Scientist: The target is a peptidyl-prolyl cis-trans isomerase: MSEALKVEKYHEGTGAPAQAGKTVRVHYTGTLENGQKFDSSRDRGQPIEFPLGVGYVIKGWDEGIAQLRVGDKAKLTVPSHLGYGAAGVPGVIPGGATLIFDVELVDVG

The starting nanobody, numbered sequentially rather than by an antibody scheme, is: DVQLVESGGGLVQAGGSLRLSCAASGFKVSGYDMYWGRQAPGKGREWVSGISYVGGNTAYASSVKGRFTISRDNAKNTLYLQMNNLKPEDTALYYCAKVDLGMRDGYAYWGQGTQVTVSS

Modelled complex:
């Protein structure tokens, strides 16, 4: 019924695996299905840092980043129920939007 | 250190105008989506307006659309809210926020706020 999260690794890292409860540092670029960028940590020159697996980030990230190890690069395809849902983000993300994230797991602490 | 300092609030008569400022330090406003929110006495926090850093898209709560304008000046690292045709129901503490998309709904770093009081 609901579409599933898709995780497509395109580069294999050699570092520590992500682990729920640990703090991770992630570079990301988020785009809509039409390719329009809506946010990127690379525009700011710093990865985002958050505790993994505890609901601090959208559900697609908690599930998807948990499958990576440091140095991995992956494309996450996040259906709306694992992202921003029917409401979206006013002026930025339409309601019901599928989100595409190009992510790099930079560190697990 | 991230800091957001709101200013420009005050007492104004209904129908009047105010311009709020949000001076940011510790990050560049050009790299983040930015919001204005408000909290009236005895009520929860209400989202008022947002501006995206990608594309400069603006959005407004229906209660303020057509009367309020969000903008930013990247050279001064400052966010603005121009409030026109103010009404008593606009009376609230107004604060700005730095937003990281990717975070769950509602995550933001908020300032301390500036009081706006609109007399009838």
């Amino acid at each position: 019924m609901s579409e599933a999260l898709k995780v497509e690794k395109y580069h294999e890292g050699t570092g520590a695996p992500a682990q729920a409860g640990k703090t991770v540092r992630v570079h990301y670029t988020g785009t809509l299905e039409n390719g329009q960028k809506f946010d990127s940590s690379r525009d700011r020159g710093q990865p985002i840092e958050f505790p993994l697996g505890v609901g601090y980030v959208i559900k697609g990230w908690d599930e998807g980043i948990a499958q990576l190890r440091v140095g991995d690069k992956a494309k996450l395809t996040v259906p709306s129920h694992l992202g921003y849902g029917a409401a979206g983000v006013p002026g930025v993300i339409p309601g019901g939007a599928t989100l595409i994230f190009d992510v790099e797991l930079v560190d697990v602490g | 250190d991230v800091q957001l300092v709101e200013s420009g609030g005050g007492l104004v008569q209904a129908g009047g105008s105010l311009r709020l400022s949000c001076a940011a330090s510790g990050f560049k406003v050009s790299g983040y989506d930015m919001y204005w929110g408000r909290q009236a006495p005895g009520k929860g926090r209400e989202w008022v307006s947002g501006i995206s850093y990608v594309g400069g898209n603006t959005a407004y709560a229906s209660s303020v659309k057509g009367r309020f304008t969000i903008s930013r000046d990247n050279a001064k690292n400052t966010l603005y809210l121009q409030m026109n045709n103010l009404k008593p129901e606009d009376t609230a503490l107004y604060y700005c926020a730095k937003v990281d998309l990717g975070m769950r709904d509602g995550y933001a770093y908020w300032g301390q706020g500036t009081q706006v009081t609109v007399s009838s």

Colleague: All the structures and outcomes here are predicted by a model, and none is measured.

Scientist: What does the binder mutation Ser52 to Asn, in CDR2, do?

Colleague: It is predicted to impair binding. Serine only grazes the target's Val92, and the asparagine variant has no reliable pose. A larger polar group may fit awkwardly in these surroundings, but the contacts don't settle the cause.

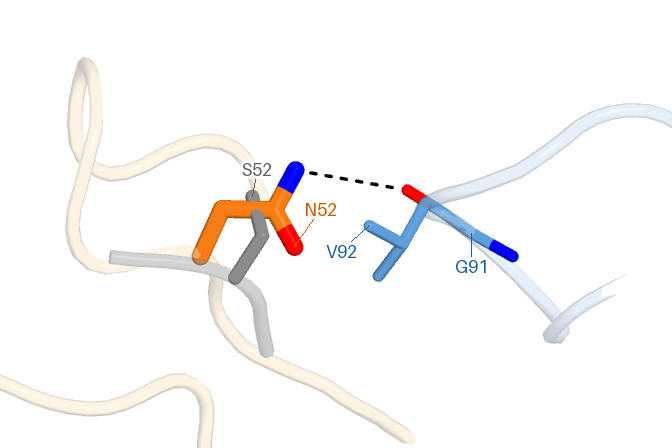
Ser52 to Asn near target Gly91 and Val92, with the old side chain gray, the new one orange and target residues blue. Dashes in these pictures mark polar contacts in a single prediction; some don't hold up in repeat predictions, and the text doesn't count them.

Scientist: What about Val54 to Lys in CDR2, with Leu101 to Ile, Gly102 to Tyr and Met103 to Ile in CDR3?

Colleague: That variant scores far below the starting sequence, which remains the working design. Originally, Val54 rests on the target's Lys37 and Phe38, while the backbone of binder residues 101 to 103 hydrogen-bonds to target Tyr28, Asp39, Ile58 and Tyr84. Tyrosine might crowd this closely held stretch, but the new pose is uncertain and no single mutation can be blamed.

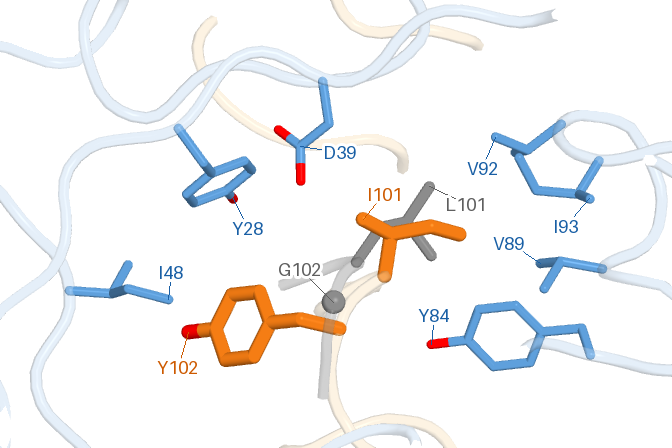
Leu101 to Ile and Gly102 to Tyr, with target Tyr28, Asp39, Ile48 and Tyr84.

Scientist: And Gly31 to Glu, in CDR1?

Colleague: Predicted binding is essentially unchanged. The backbone keeps its hydrogen bond to the target's Arg44, and the glutamate lies against that arginine without forming a salt bridge. Elsewhere, binder Asn57 loses its hydrogen bond to the backbone of target Gly91. Glycine stays.

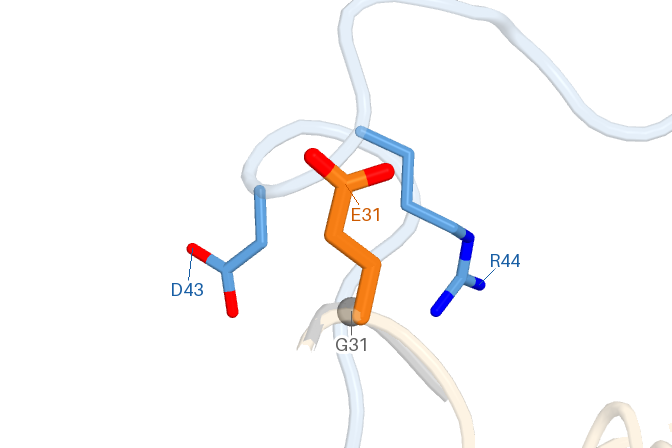
Gly31 to Glu beside target Asp43 and Arg44.

Scientist: How does Asp33 to Thr, in the same loop, fare?

Colleague: It scores below the working design. Threonine packs against the target's Val92, which aspartate hardly reaches, and binder Tyr35 gains a hydrogen bond to the backbone of target Pro90. However, binder Asn57 and Ala59 lose their contacts with Gly91 and Pro90, which may outweigh the gains.

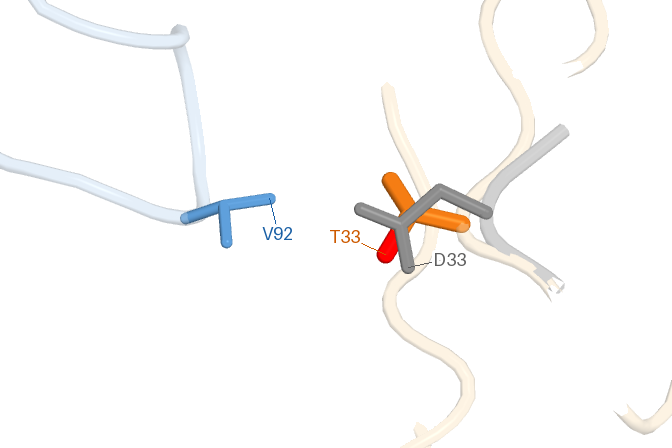
Asp33 to Thr beside target Val92.

Scientist: What happens with Tyr53 to Arg, in CDR2?

Colleague: It is predicted to diminish binding sharply. Tyrosine lies against the target's Asp39 and Asp43, hydrogen-bonding to both and to the backbone of Ser40. Arginine would complement their charge, yet the variant cannot be placed with confidence, suggesting that charge is no substitute for the ring's fit.

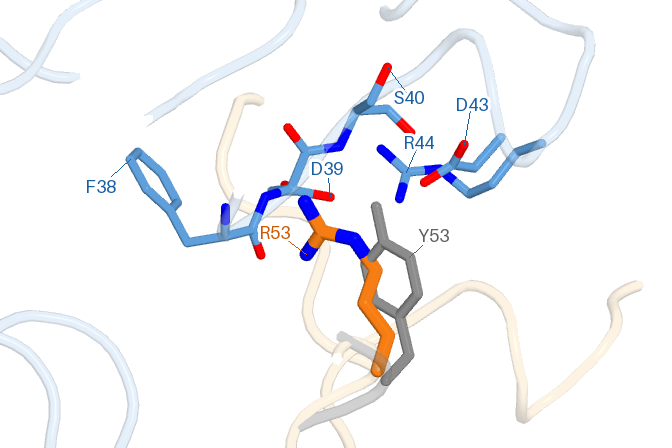
Tyr53 to Arg, laid onto the earlier pose, near target Asp39, Ser40 and Asp43.

Scientist: And Tyr53 to Met?

Colleague: This also scores far below the working design, with no dependable pose. Methionine offers hydrophobic bulk, but has neither a flat ring nor a hydroxyl. It probably cannot replace tyrosine's hydrogen bonds to this acidic patch of the target.

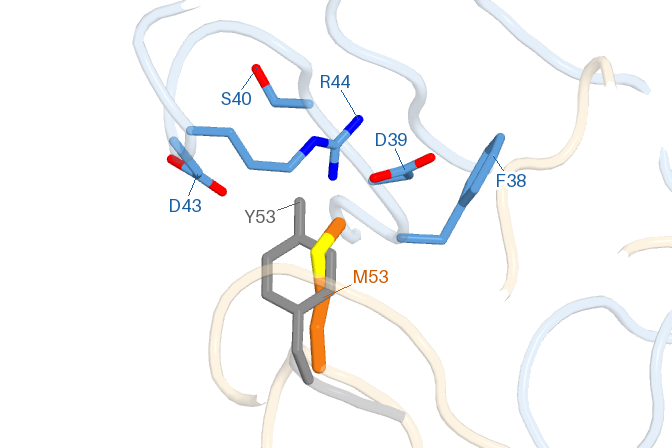
Tyr53 to Met, laid onto the earlier pose, near target Asp39, Ser40 and Asp43.

Scientist: Suppose CDR2 takes Tyr53 to Phe, Val54 to Asp, Asn57 to Tyr and Ala59 to Asn together.

Colleague: The combination is predicted to impair binding severely. Phenylalanine lacks tyrosine's hydroxyl, and aspartate puts a charge where valine meets the target's Phe38. The other mutations replace residues touching target Gly91 and Pro90. With no trustworthy pose and everything changed at once, their effects can't be separated.

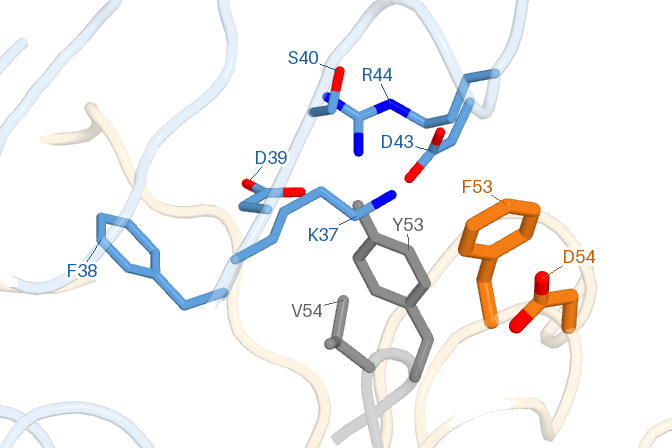
Tyr53 to Phe and Val54 to Asp, with target Lys37, Phe38, Asp39 and Asp43.

Scientist: What does Ser52 to Asp do?

Colleague: It scores far below the working design. Serine's light touch on the target's Val92 gives way to an unresolved pose. A carboxylate is costly to strip of water, so it may be poorly suited beside that nonpolar side chain.

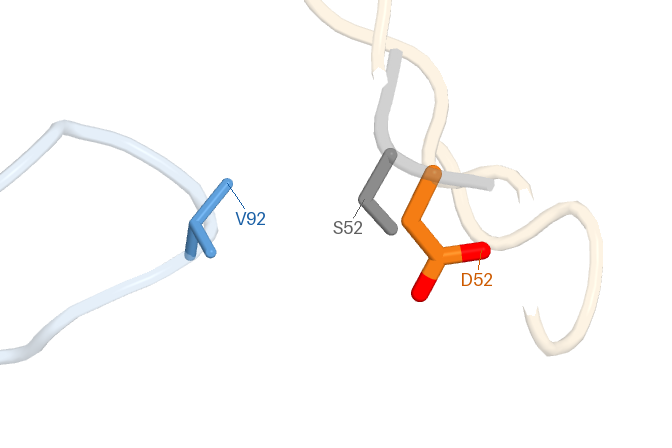
Ser52 to Asp beside target Val92.

Scientist: How about Leu101 to Ile on its own?

Colleague: It scores about level with the working design, so leucine stays. Isoleucine keeps the packing against target Phe38, Asp39 and Val89 and reaches target Phe101, but the backbone hydrogen bonds to Tyr28 and Asp39 disappear. Binder Asp33 and Tyr35 gain contacts while Asn57, Ala59 and Arg104 lose some, and the exchanges seem to cancel.

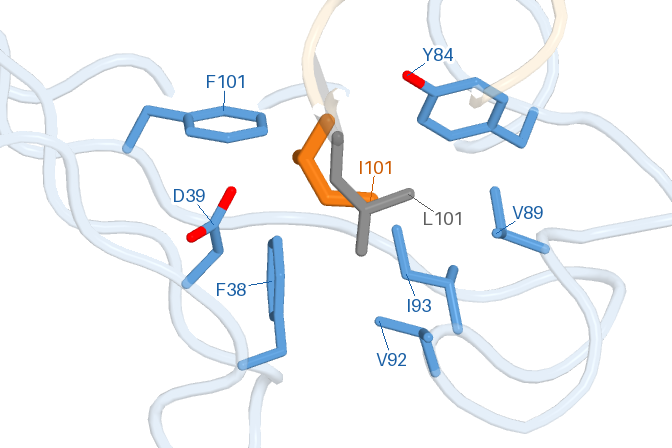
Binder Leu101 to Ile among target Phe38, Asp39, Val89 and Phe101.

Scientist: And Val54 to Glu, in CDR2?

Colleague: That is predicted to diminish binding greatly. Valine sits against the target's Lys37 and Phe38. Glutamate could in principle pair with the lysine, but no convincing pose emerges. The site probably prefers compact nonpolar packing to a charge.

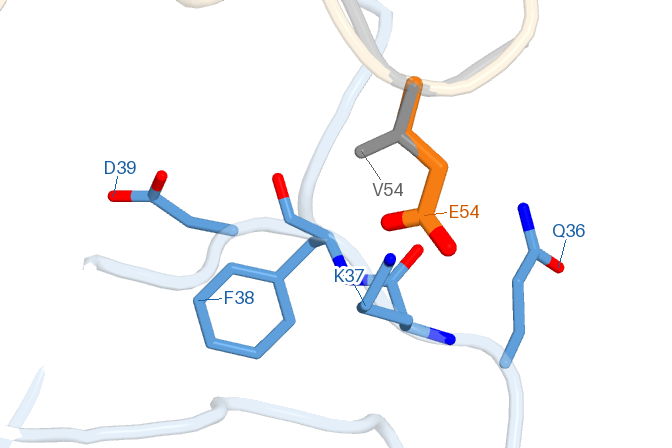
Val54 to Glu, laid onto the earlier pose, near target Lys37, Phe38 and Asp39.

Scientist: What about Tyr35 to Val in CDR1, with Tyr53 to Arg, Leu101 to Tyr and Gly102 to Met?

Colleague: The variant scores far below the working design, and its placement is uncertain. Tyr35 only brushes the target's Val89, whereas binder Leu101 and Gly102 are held by backbone hydrogen bonds that added bulk might disturb. Tyr53 to Arg is very damaging alone, so this says little about the other mutations.

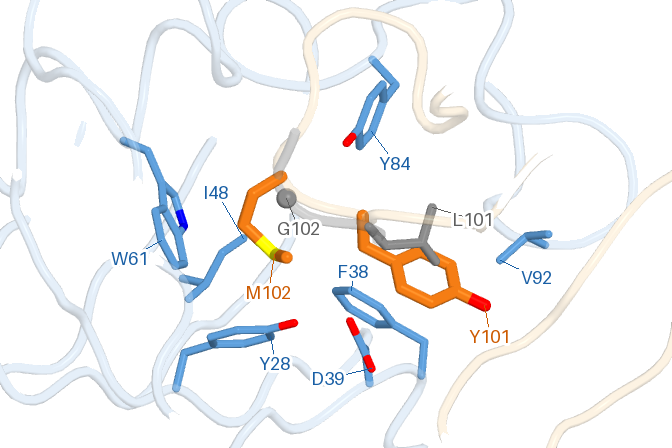
Leu101 to Tyr and Gly102 to Met, with target Tyr28, Phe38, Trp61 and Tyr84.

Scientist: What follows from Asp100 to Val, in CDR3?

Colleague: It is predicted to impair binding. Aspartate forms a salt bridge with the target's Arg44, which valine trades for packing against target Ile48. Binder Tyr32 gains a hydrogen bond to Arg44 and Leu101 packs more widely, but CDR2 loses contacts. The gains apparently don't repay those losses and the missing charge pair.

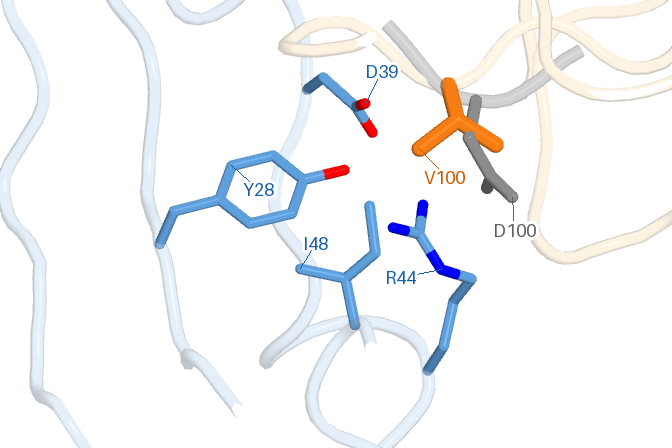
Asp100 to Val near target Arg44 and Ile48.

Scientist: And Tyr32 to Asp, in CDR1?

Colleague: It scores below the working design. Tyrosine lies against the target's Arg44, while the aspartate variant has no clear pose. Despite the opposite charge, a short acid may be unable to replace the broad surface that a ring offers arginine.

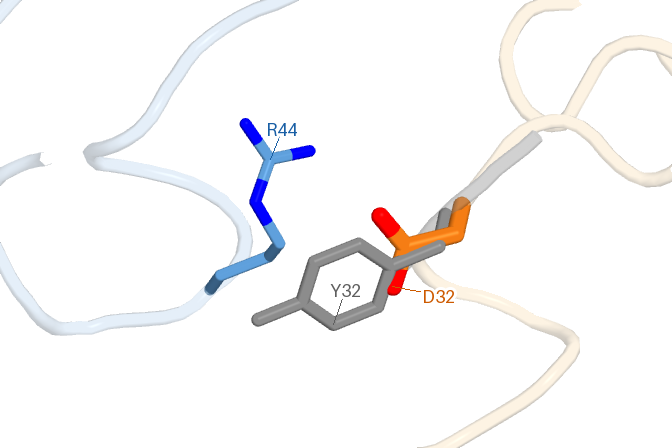
Tyr32 to Asp beside target Arg44.

Scientist: What if Tyr35 to Phe and Tyr53 to Gly come with Arg104 to Phe and Asp105 to Ile in CDR3?

Colleague: Together they are predicted to diminish binding markedly, and no pose is reliable. Glycine removes the whole side chain facing the target's Asp39 and Asp43. Phenylalanine cannot make Arg104's side-chain hydrogen bond to the backbone of target Gly55. Binder Tyr35 and Asp105 have little or no steady contact, though no mutation is isolated here.

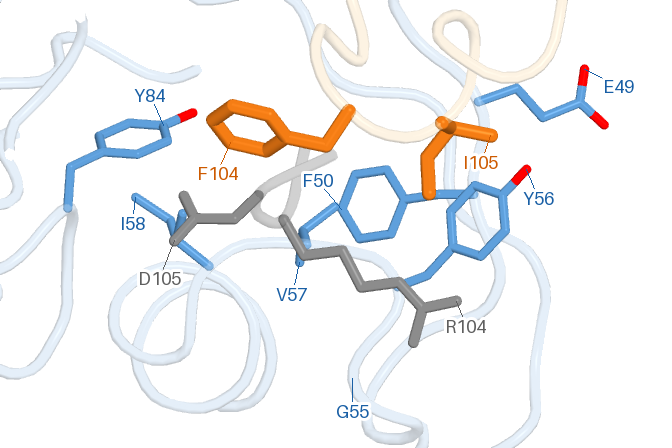
Arg104 to Phe and Asp105 to Ile, laid onto the earlier pose, near target Gly55, Tyr56 and Val57.

Scientist: How does Asp100 to Glu fare?

Colleague: It is predicted to improve binding, and this variant becomes the working design. Glutamate keeps the salt bridge with the target's Arg44 and also packs against target Ile48. Its extra methylene seems to supply the contact that valine makes, without sacrificing the charge.

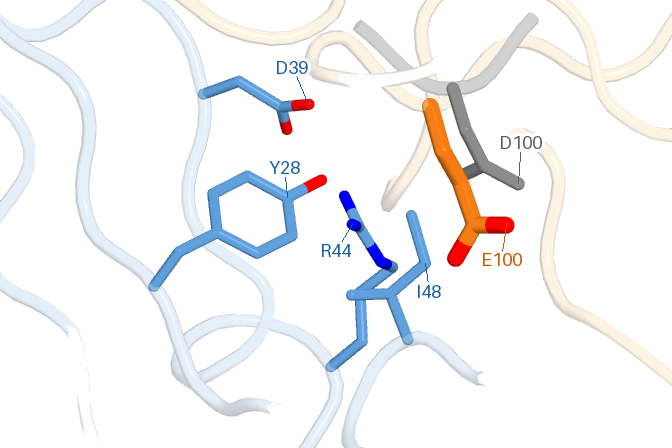
Asp100 to Glu near target Arg44 and Ile48.

Scientist: With Glu100 in place, what does Gly102 to Pro do?

Colleague: It is predicted to boost binding greatly, and joins the working design. The backbone hydrogen bond to target Ile58 survives, while this position's bond to Tyr84 is lost. The proline ring packs against the target's Tyr28, Ile48 and Trp61, apparently filling a hydrophobic pocket that glycine leaves empty. It may also stiffen CDR3, and it makes chemical sense for an enzyme that acts on prolyl bonds.

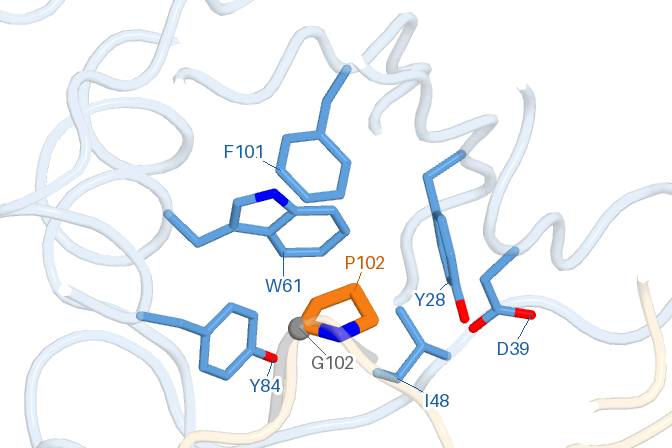
Gly102 to Pro among target Tyr28, Ile48, Trp61 and Tyr84.

Scientist: And Ala59 to Met, in CDR2?

Colleague: It scores far below the new working design, so alanine stays. Alanine rests on the target's Pro90, whereas methionine meets Gly91, and binder Asn57 loses its hydrogen bond there. Binder Tyr35 and Leu101 gain contacts, but Arg104 loses packing on target Gly55. The longer side chain may shift how the binder sits against the target.

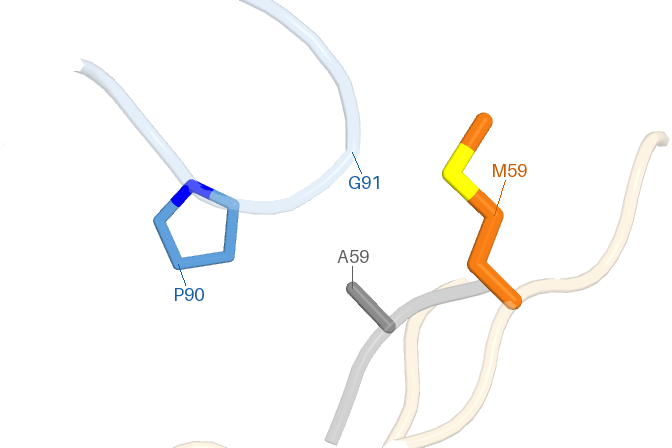
Ala59 to Met beside target Pro90 and Gly91.

Scientist: What about Gly31 to Thr and Asp33 to Tyr in CDR1, Ser52 to Asn in CDR2, and Val99 to Trp in CDR3?

Colleague: This set is predicted to improve binding and is carried forward. Thr31 keeps the backbone hydrogen bond to target Arg44 and adds packing. Where aspartate makes only faint contact, Tyr33 covers target Val89 and Val92 and hydrogen-bonds to the backbone of Pro90. Asn52 packs against Val92 and bonds to the backbone of target Phe38. Trp99 reaches target Tyr84 and Val89, where valine has no steady contact. Binder Asn57, meanwhile, loses its bond to Gly91.

No single mutation can take the credit. Ser52 to Asn scores lower on its own in the starting sequence, so either its surroundings matter or the others offset its cost.

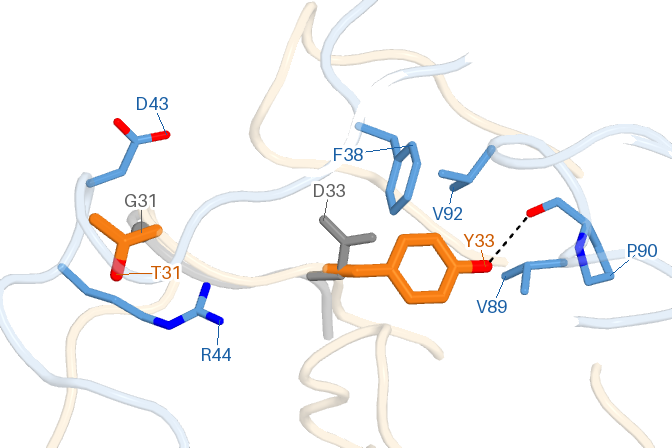
Asp33 to Tyr and Gly31 to Thr, with target Arg44, Val89, Pro90 and Val92.

Scientist: Which design comes out best overall?

Colleague: That last variant, which scores far above the start and has a confidently predicted interface. It carries Gly31 to Thr, Asp33 to Tyr, Ser52 to Asn, Val99 to Trp, Asp100 to Glu and Gly102 to Pro: DVQLVESGGGLVQAGGSLRLSCAASGFKVSTYYMYWGRQAPGKGREWVSGINYVGGNTAYASSVKGRFTISRDNAKNTLYLQMNNLKPEDTALYYCAKWELPMRDGYAYWGQGTQVTVSS

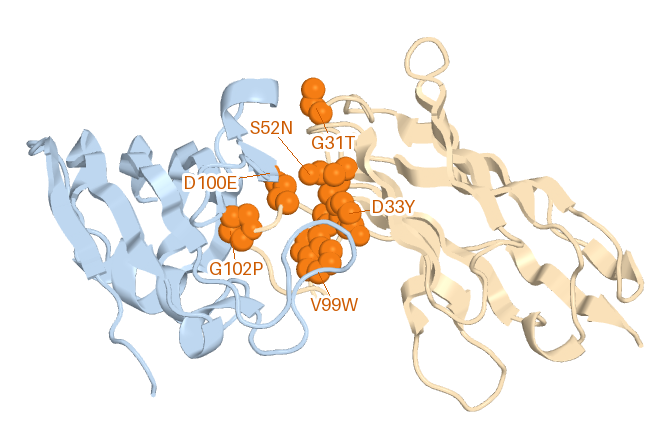
The whole final complex, with the target pale blue, the binder pale orange and side chains that differ from the start as orange spheres.

Scientist: So what does this target want from a binder?

Colleague: The predictions favor a CDR3 with proline at 102, against the target's Tyr28, Ile48 and Trp61, and glutamate at 100, long enough to pair with Arg44 while touching Ile48. Leucine or isoleucine suits position 101, beside target Phe38. Binder Met103, Arg104 and Tyr107 engage target Tyr56, though none is varied alone.

Around that core, they favor tyrosine at 53 for the target's Asp39 and Asp43, tyrosine at 32 against Arg44, and small nonpolar residues at 54 and 59. Aromatics at 33 and 99, covering the target loop around Val89, are favored as a set with Thr31 and Asn52.

They argue against replacing binder Tyr53, putting acids at 32, 52 or 54, removing the charge at 100, or placing a long side chain at 59. A nearby opposite charge on the target does not appear to justify giving up a side chain that already fits.